An aspartate stands in a loop just past the end of a helix, a charged residue at the edge of a largely hydrophobic patch. The patch belongs to a BLUF domain-containing protein from Litorimonas, and the binder is a 64-residue minibinder with two helices.

Target sequence, possibly a single domain of the protein: MGLSQYIFSPTCVDEMTSKMAYQVACQSVTVFEQLGLTGRVFANNKRALAVVEGPTAIVEQYFHALSSDILLETIFLHSSRPIEQREFSDFSIWINLRKEFEFTEKVRRLTKPALKDALPASPSIKLKIMATAYLNDDILAAA

Starting binder: DLEAFIEFIEDAITELEELVKEAEEKPSSSSESSRKFQRKIRLARRIIQHLLNLANLVISIKNQ

Predicted structure:
């Protein structure tokens, strides 16, 4: 069974409150765990950069379900590629919110210093490019 | 542990429905406050549909 990695940027139709965004993040972790997907999501209350890895059919079905989701204004696919092994051993969401919440091992506070802990030591070139382009200007700035 | 996942989603949906209900019971008289309130209700309803979409996806894949 082949593995794939998708890197994509969903944008919500509207800005969520911090509570709404936190709740969506908590539910998203549960979904990824049930589907056996690994990777990272970097988000704020409006936008995200997602790196999702797993069996190709499952990653494709997940992305397809998001492509028609009425919560999302747009979803932009930056990369979809077969991989021989996963870059991430687990799944977690790193989210930049203005309010304090009970952050966990799976739903973490996103800050600029924390980024090194969220990424592999030697990320693939595509992952490095997308993280550089999206996290500083879109997700960290918008919080 | 599909049953725990479904219960978790149902609890989240219930909490959002309560939020919408509370917001509807105290409508604002100003046009700007009314528009902001309606946007919040629409967004909460879209989040509910999002959670249902994901729950259905999980169920579909697990039944394959």
């Amino acid at each position: 069974m082949g593995l794939s990695q998708y890197i994509f940027s969903p944008t919500c139709v509207d800005e969520m409150t911090s509570k709404m965004a936190y709740q969506v993040a908590c539910q998203s972790v549960t979904v990824f765990e049930q589907l056996g997907l690994t990777g990272r999501v970097f988000a704020n209350n409006k936008r995200a950069l997602a790196v999702v890895e797993g069996p190709t059919a499952i990653v494709e079905q997940y992305f397809h379900a998001l492509s028609s989701d009425i919560l999302l204004e747009t979803i932009f696919l930056h990369s979809s590629r077969p991989i021989e092994q996963r870059e991430f051993s687990d799944f977690s969401i790193w989210i930049n919110l203005r309010k304090e919440f009970e952050f966990t091992e799976k739903v973490r506070r996103l800050t600029k210093p924390a980024l090194k802990d969220a990424l592999p030591a030697s990320p693939s070139i595509k992952l490095k490019i997308m993280a550089t382009a999206y996290l500083n200007d879109d997700i960290l700035a918008a919080a | 542990d599909l049953e725990a996942f479904i219960e978790f989603i149902e609890d989240a949906i219930t909490e959002l429905e309560e939020l919408v209900k509370e917001a509807e019971e105290k409508p604002s008289s100003s046009s700007e406050s009314s528009r902001k309130f309606q946007r919040k209700i629409r967004l909460a309803r879209r989040i509910i549909q999002h959670l249902l979409n994901l729950a259905n996806l999980v169920i579909s894949i697990k039944n394959q």

The structures and binding outcomes here are all computer predictions, not measurements.

That aspartate is target D69, followed by I70 and L71. Binder helix 2 runs from target D14 and M20, past this loop, to L35 and Q61, while helix 1 lies against target Q27, T30 and Q34. Each variant is built on the current lead, initially the starting binder, and compared with it. Substitutions always refer to the binder.

## R39Q

Predicted effect on affinity, R39Q: none. R39, on helix 2, only grazes target D14, and glutamine makes a hydrogen bond to it. A bond at this end of the interface seems to add little, so R39 stays.

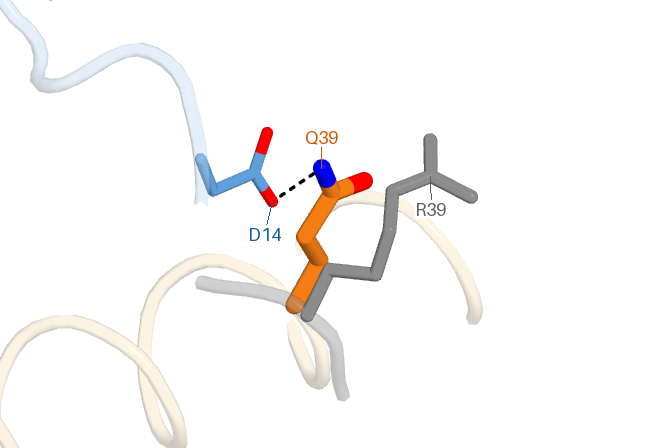
R39Q beside target D14, with the old side chain in gray, the new one in orange and target residues in blue. Only one of the repeated predictions is pictured each time, with dashes for its possible hydrogen bonds; a bond that most other predictions lack is treated as absent in the text.

## R46Y

Following R46Y, the binder is expected to hold the target about as tightly as the current lead. R46, on helix 2, rests against target V13, I70 and L71 and hydrogen-bonds to the I70 backbone. Tyrosine covers the same hydrophobic residues without that bond, which suggests the bond is dispensable. The substitution is not kept.

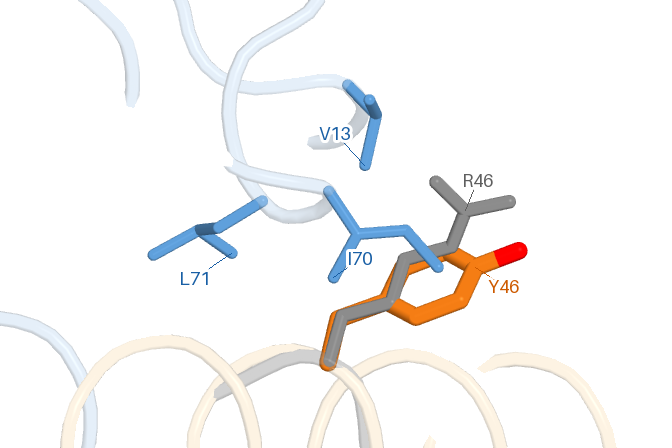
R46Y with target V13, I70 and L71.

## L54M

The L54M variant is predicted to be better able to bind. L54, on helix 2, contacts target V31. The longer, more flexible methionine retains V31 and reaches Y62 and L66, plausibly filling hydrophobic space that leucine leaves open. The gain comes despite the loss of a hydrogen bond between binder E15 and target Q23, and this variant becomes the current lead.

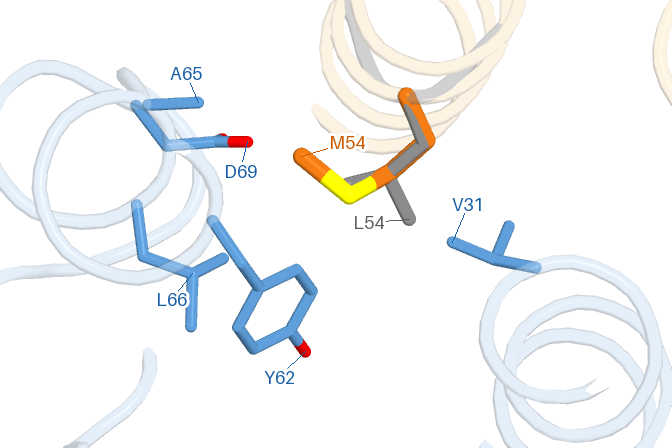
L54M among target V31, Y62, A65, L66 and D69.

## L51A

Modelled effect on affinity, L51A: detrimental. L51, on helix 2, lies against target Q27, which alanine scarcely reaches. Glutamine offers methylene groups to pack against despite its polar tip, and uncovering them may explain the loss. L51 is retained.

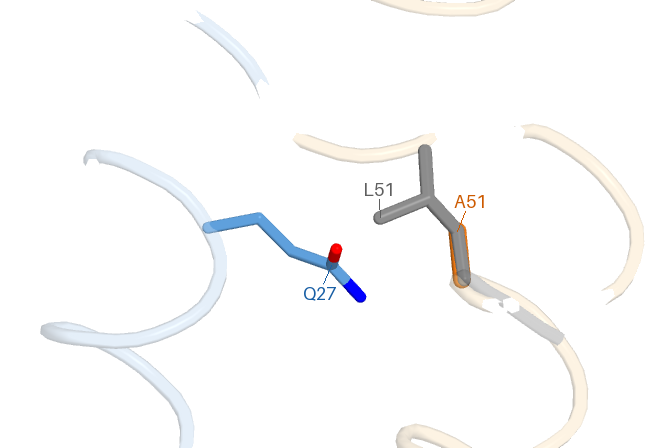
L51A next to target Q27.

## I9A

With I9A, predicted binding is about as tight as before. I9, on helix 1, also contacts target Q27, whereas alanine has no stable contact with the target. Binder F5 comes away from target T30, V31 and Q34 as well, so these helix 1 contacts appear to contribute little in this design. The current lead is unchanged.

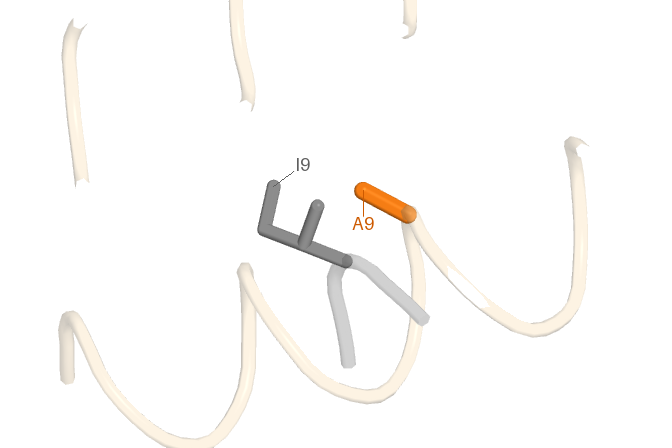
I9A, with the old binder overlaid on the new pose and no target residue near enough to be drawn.

## H50V

The H50V variant is predicted to be far less able to bind. H50, on helix 2, hydrogen-bonds to target D69 and packs against D69 and L71. With valine the binder has no reliable modelled placement, so its new contacts cannot be read. A short, nonpolar side chain offers the carboxylate no partner, which is a likely cause. H50 stays.

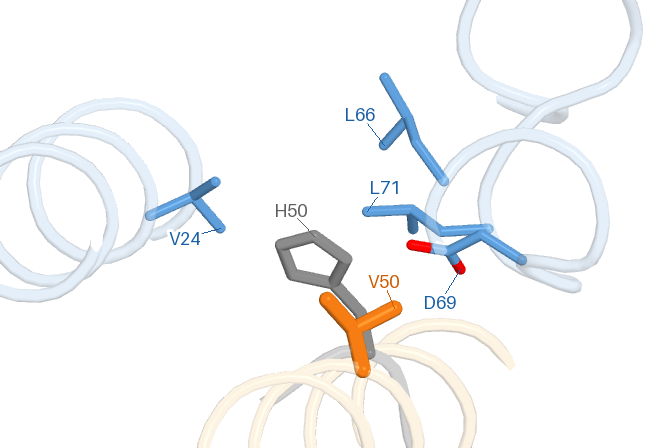
H50V with target V24, L66, D69 and L71.

## R46K

Effect on affinity, R46K: none expected. Lysine keeps arginine's contacts with target I70 and L71 but gives up V13 and the backbone hydrogen bond, while binder R39 settles against target D14. Arginine, tyrosine and lysine all cover I70 and L71, which may be what this position mainly supplies. R46 remains in place.

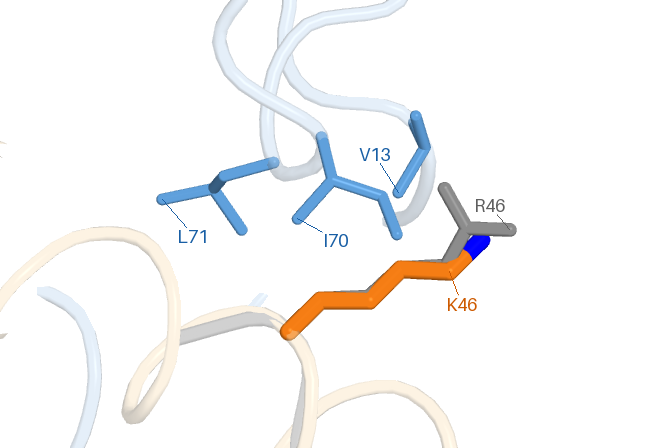
R46K with target V13, I70 and L71.

## L57V

Following L57V, the binder should be, by prediction, about as tight as the current lead. L57, on helix 2, packs against target Q61, Y62 and A65, while the shorter valine only brushes L35, Y62 and A65. Close packing here seems unnecessary in this design, but loosening it brings no gain, and leucine stays.

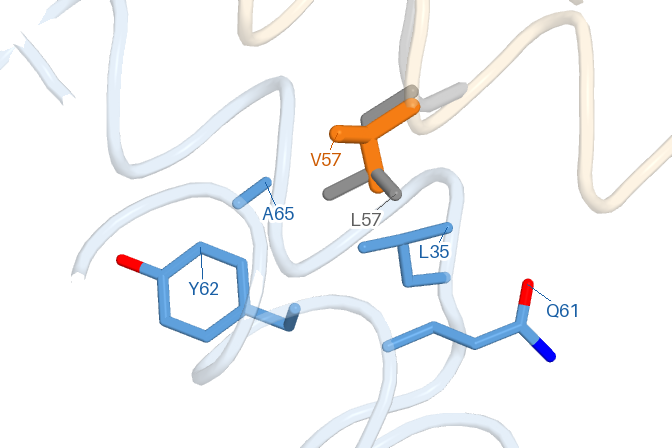
L57V facing target L35, Q61, Y62 and A65.

## M54R

The M54R variant is computed to be less able to bind. Arginine keeps target V31, touches A65 and forms a salt bridge with D69, but it abandons methionine's contacts with Y62 and L66. Binder N53 also loses its hydrogen bonds to D69 and the A65 backbone, and L57 leaves target Q61. The salt bridge apparently cannot repay the lost hydrophobic packing and the disturbance to its neighbors. M54 is kept.

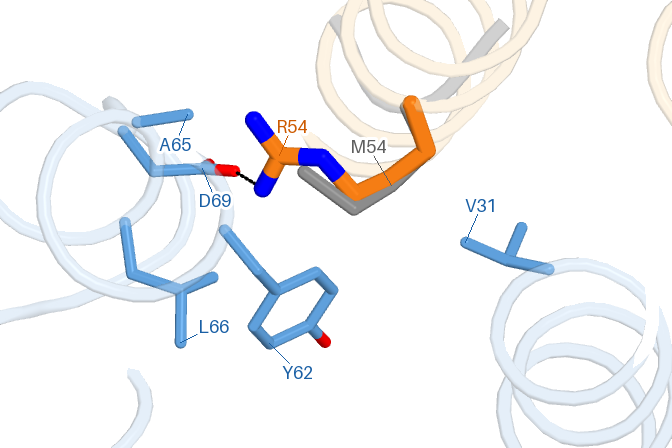
M54R among target V31, Y62, A65, L66 and D69.

## L2F

Predicted effect on affinity, L2F: none. At the start of helix 1, leucine and phenylalanine alike only skim target Q34. The ring finds no further surface to cover and is not carried forward.

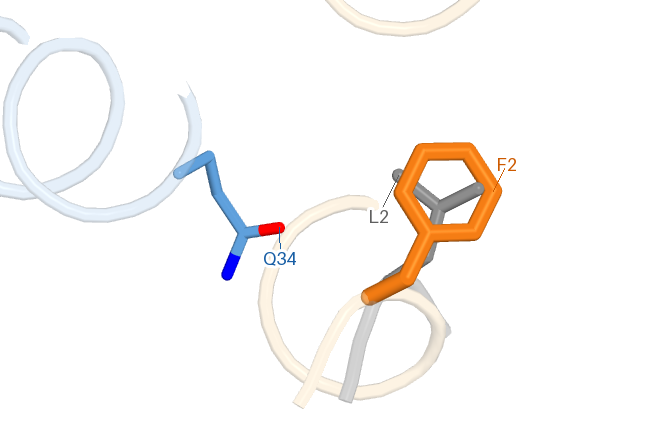
L2F near target Q34.

## I9D

Following I9D, the binder is expected to bind less tightly. Aspartate replaces isoleucine's packing on target Q27 with a hydrogen bond. Binder E15 and the L51 backbone gain hydrogen bonds to target Q23 and Q27 respectively, and binder F8 shifts from target T30 to C26. On helix 2, I47 loses target V24 and N53 loses its bond to the A65 backbone.

Since alanine is tolerated here, the cost probably comes from the added charge or the rearrangement rather than from removing isoleucine. The substitution is dropped.

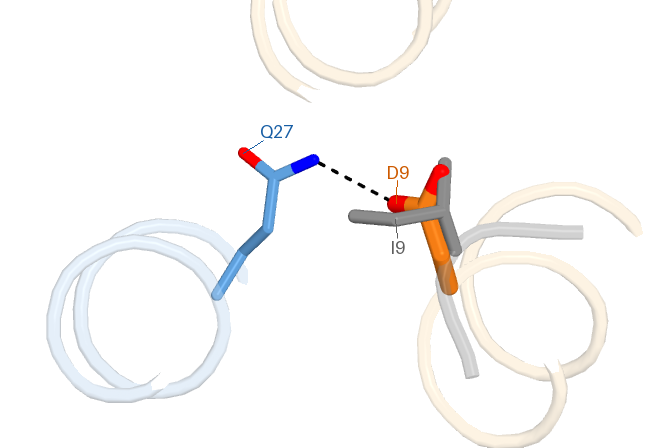
I9D next to target Q27.

## H50K

The H50K variant is modelled as about equally able to bind. Lysine packs against target D69 and L71 as histidine does, with a salt bridge to D69 in place of the hydrogen bond. Elsewhere, binder N53 loses its bonds to target A65 and D69, L43 loses target M16, and F8 gains target C26.

Set beside valine, this suggests that position 50 needs a side chain that can reach D69 and pair with it, though not necessarily a ring. The current lead keeps H50.

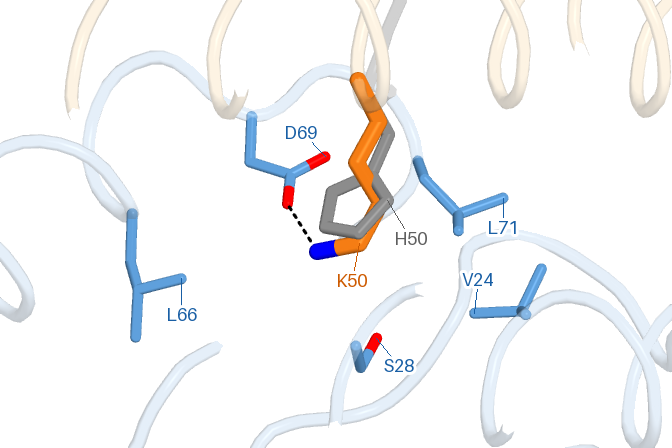
H50K with target V24, S28, L66, D69 and L71.

## D1S

Effect on affinity, D1S: none expected. The binder's first residue lies outside the helix and makes only glancing contact with target Q34, as either aspartate or serine. Its charge seems unimportant, and D1 stays.

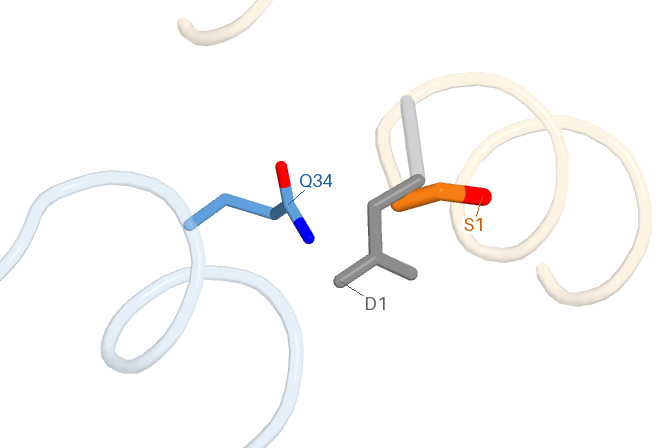
D1S near target Q34.

## V58F

With V58F, the binder is predicted to bind far less tightly. V58, on helix 2, nestles against target V31, Q34 and L35. Phenylalanine keeps Q34 and L35 but loses V31, while binder F5 and K62 lose their packing on Q34 and F8 leaves target T30. The ring is probably too large for this space and pushes both helices out of position. Valine is retained.

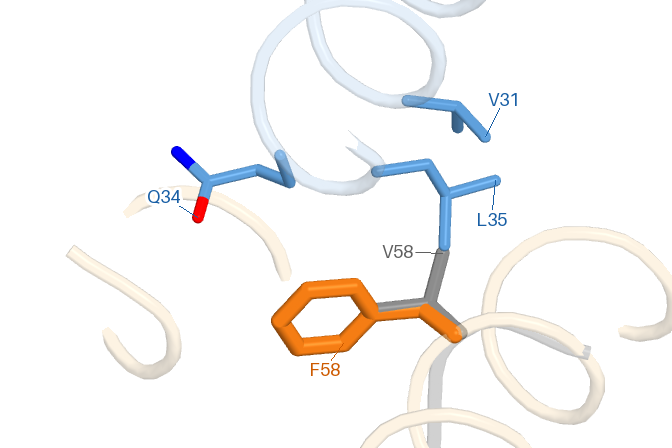
V58F against target V31, Q34 and L35.

## Q64N

The Q64N variant is expected to be about as able to bind as the current lead. The binder's terminal glutamine hydrogen-bonds to target Q61, and asparagine, one methylene shorter, makes no lasting contact. A bond from a chain end, probably mobile and exposed to water, seems to be worth little. Q64 stays.

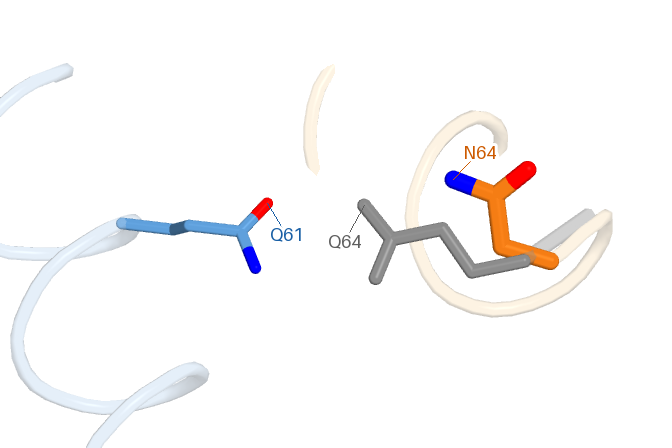
Q64N near target Q61.

## N53W

Computed effect on affinity, N53W: beneficial. N53, on helix 2, hydrogen-bonds to target D69 and the A65 backbone. Tryptophan keeps a bond to the A65 backbone, exchanges the D69 bond for one to S68, and spreads across Y62, A65, L66, S68 and D69. The likely advantage is that an indole covers a broad surface while still offering a hydrogen-bond donor.

Binder M54 moves off target Y62 and L66 onto Q27 and S28, so the two residues now divide the patch between them. Binder R39 gains contact with target D14, and I9 loses its packing on Q27. This variant, carrying L54M and N53W, becomes the current lead.

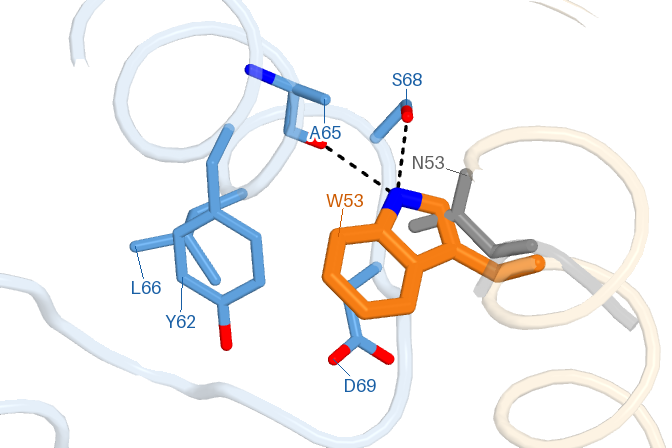
N53W over target Y62, A65, L66, S68 and D69.

## L57F

Following L57F, the binder is modelled as binding less tightly. Leucine now contacts target Y62 and A65, and phenylalanine adds L35 and Q61. Binder I9 and A12 also pick up target Q27, but W53 loses its packing on S68 and R39 comes off D14. The ring sits one helical turn from W53 and may crowd it, offsetting the wider contact. L57 is kept.

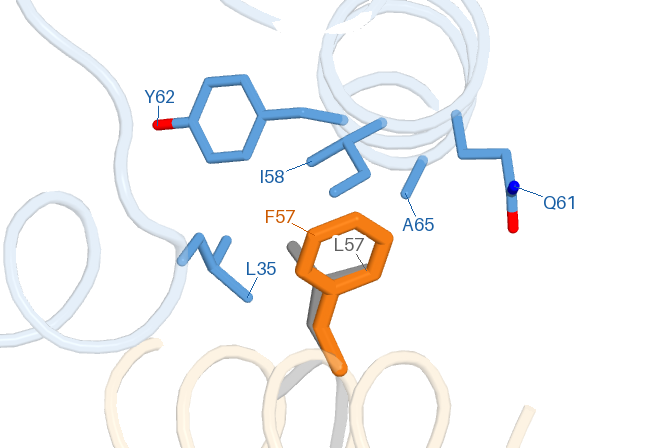
L57F facing target L35, I58, Q61, Y62 and A65.

## I9V

The I9V variant is predicted to be far less able to bind. In the current lead, I9 only grazes target Q27 and T30, and valine grazes Q27. Farther away, binder W53 loses its packing on target Y62 and S68, and R46 loses L71.

The local contacts do not explain so large a drop, especially as alanine is tolerated before W53 is introduced. A shift in the overall pose is possible, but the cause is uncertain. I9 stays.

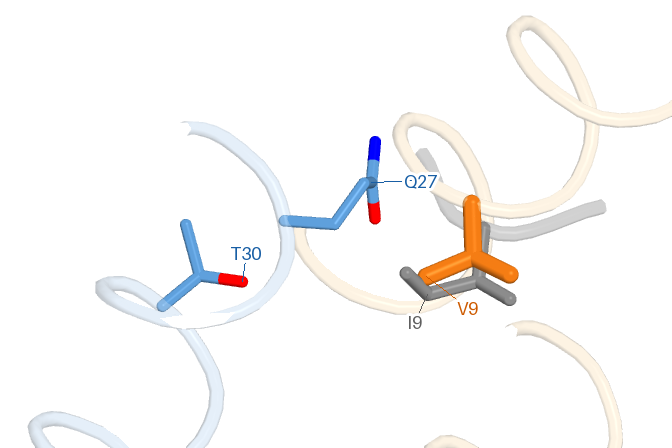
I9V near target Q27 and T30.

## What the predictions favor

The best design carries L54M and N53W. It has a confidently modelled interface and is predicted to bind better than the starting binder.

Final binder: DLEAFIEFIEDAITELEELVKEAEEKPSSSSESSRKFQRKIRLARRIIQHLLWMANLVISIKNQ

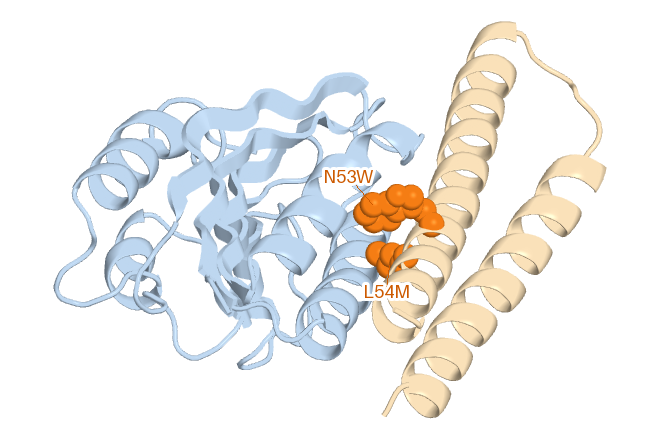
The final complex, with the target in pale blue, the binder in pale orange and the side chains that differ from the start as orange spheres.

The predictions place the core of the interface on binder helix 2. They favor histidine or lysine at position 50 to partner target D69, and tryptophan at 53 to cover target Y62 through D69 while hydrogen-bonding there. Position 54 does best with flexible, uncharged methionine against target V31, and 51 prefers leucine to alanine against Q27. Compact aliphatic side chains suit the far end of the patch: valine at 58, and leucine or, at least before N53W, valine at 57.

Position 46 accepts several long or aromatic side chains over target I70 and L71, and positions 1, 2, 39 and 64 are indifferent to the substitutions tried. Binder L43, I47, I61 and K62 also contact the target, but their preferences are untested.

The predictions argue against phenylalanine at 57 or 58, valine at 50 and arginine at 54. Position 9 is safest left as isoleucine, since aspartate and valine both lower predicted binding despite its modest contact. Overall, they favor fuller packing around target V31, Y62 and L66, with a polar partner kept for D69, over extra hydrogen bonds at the rim.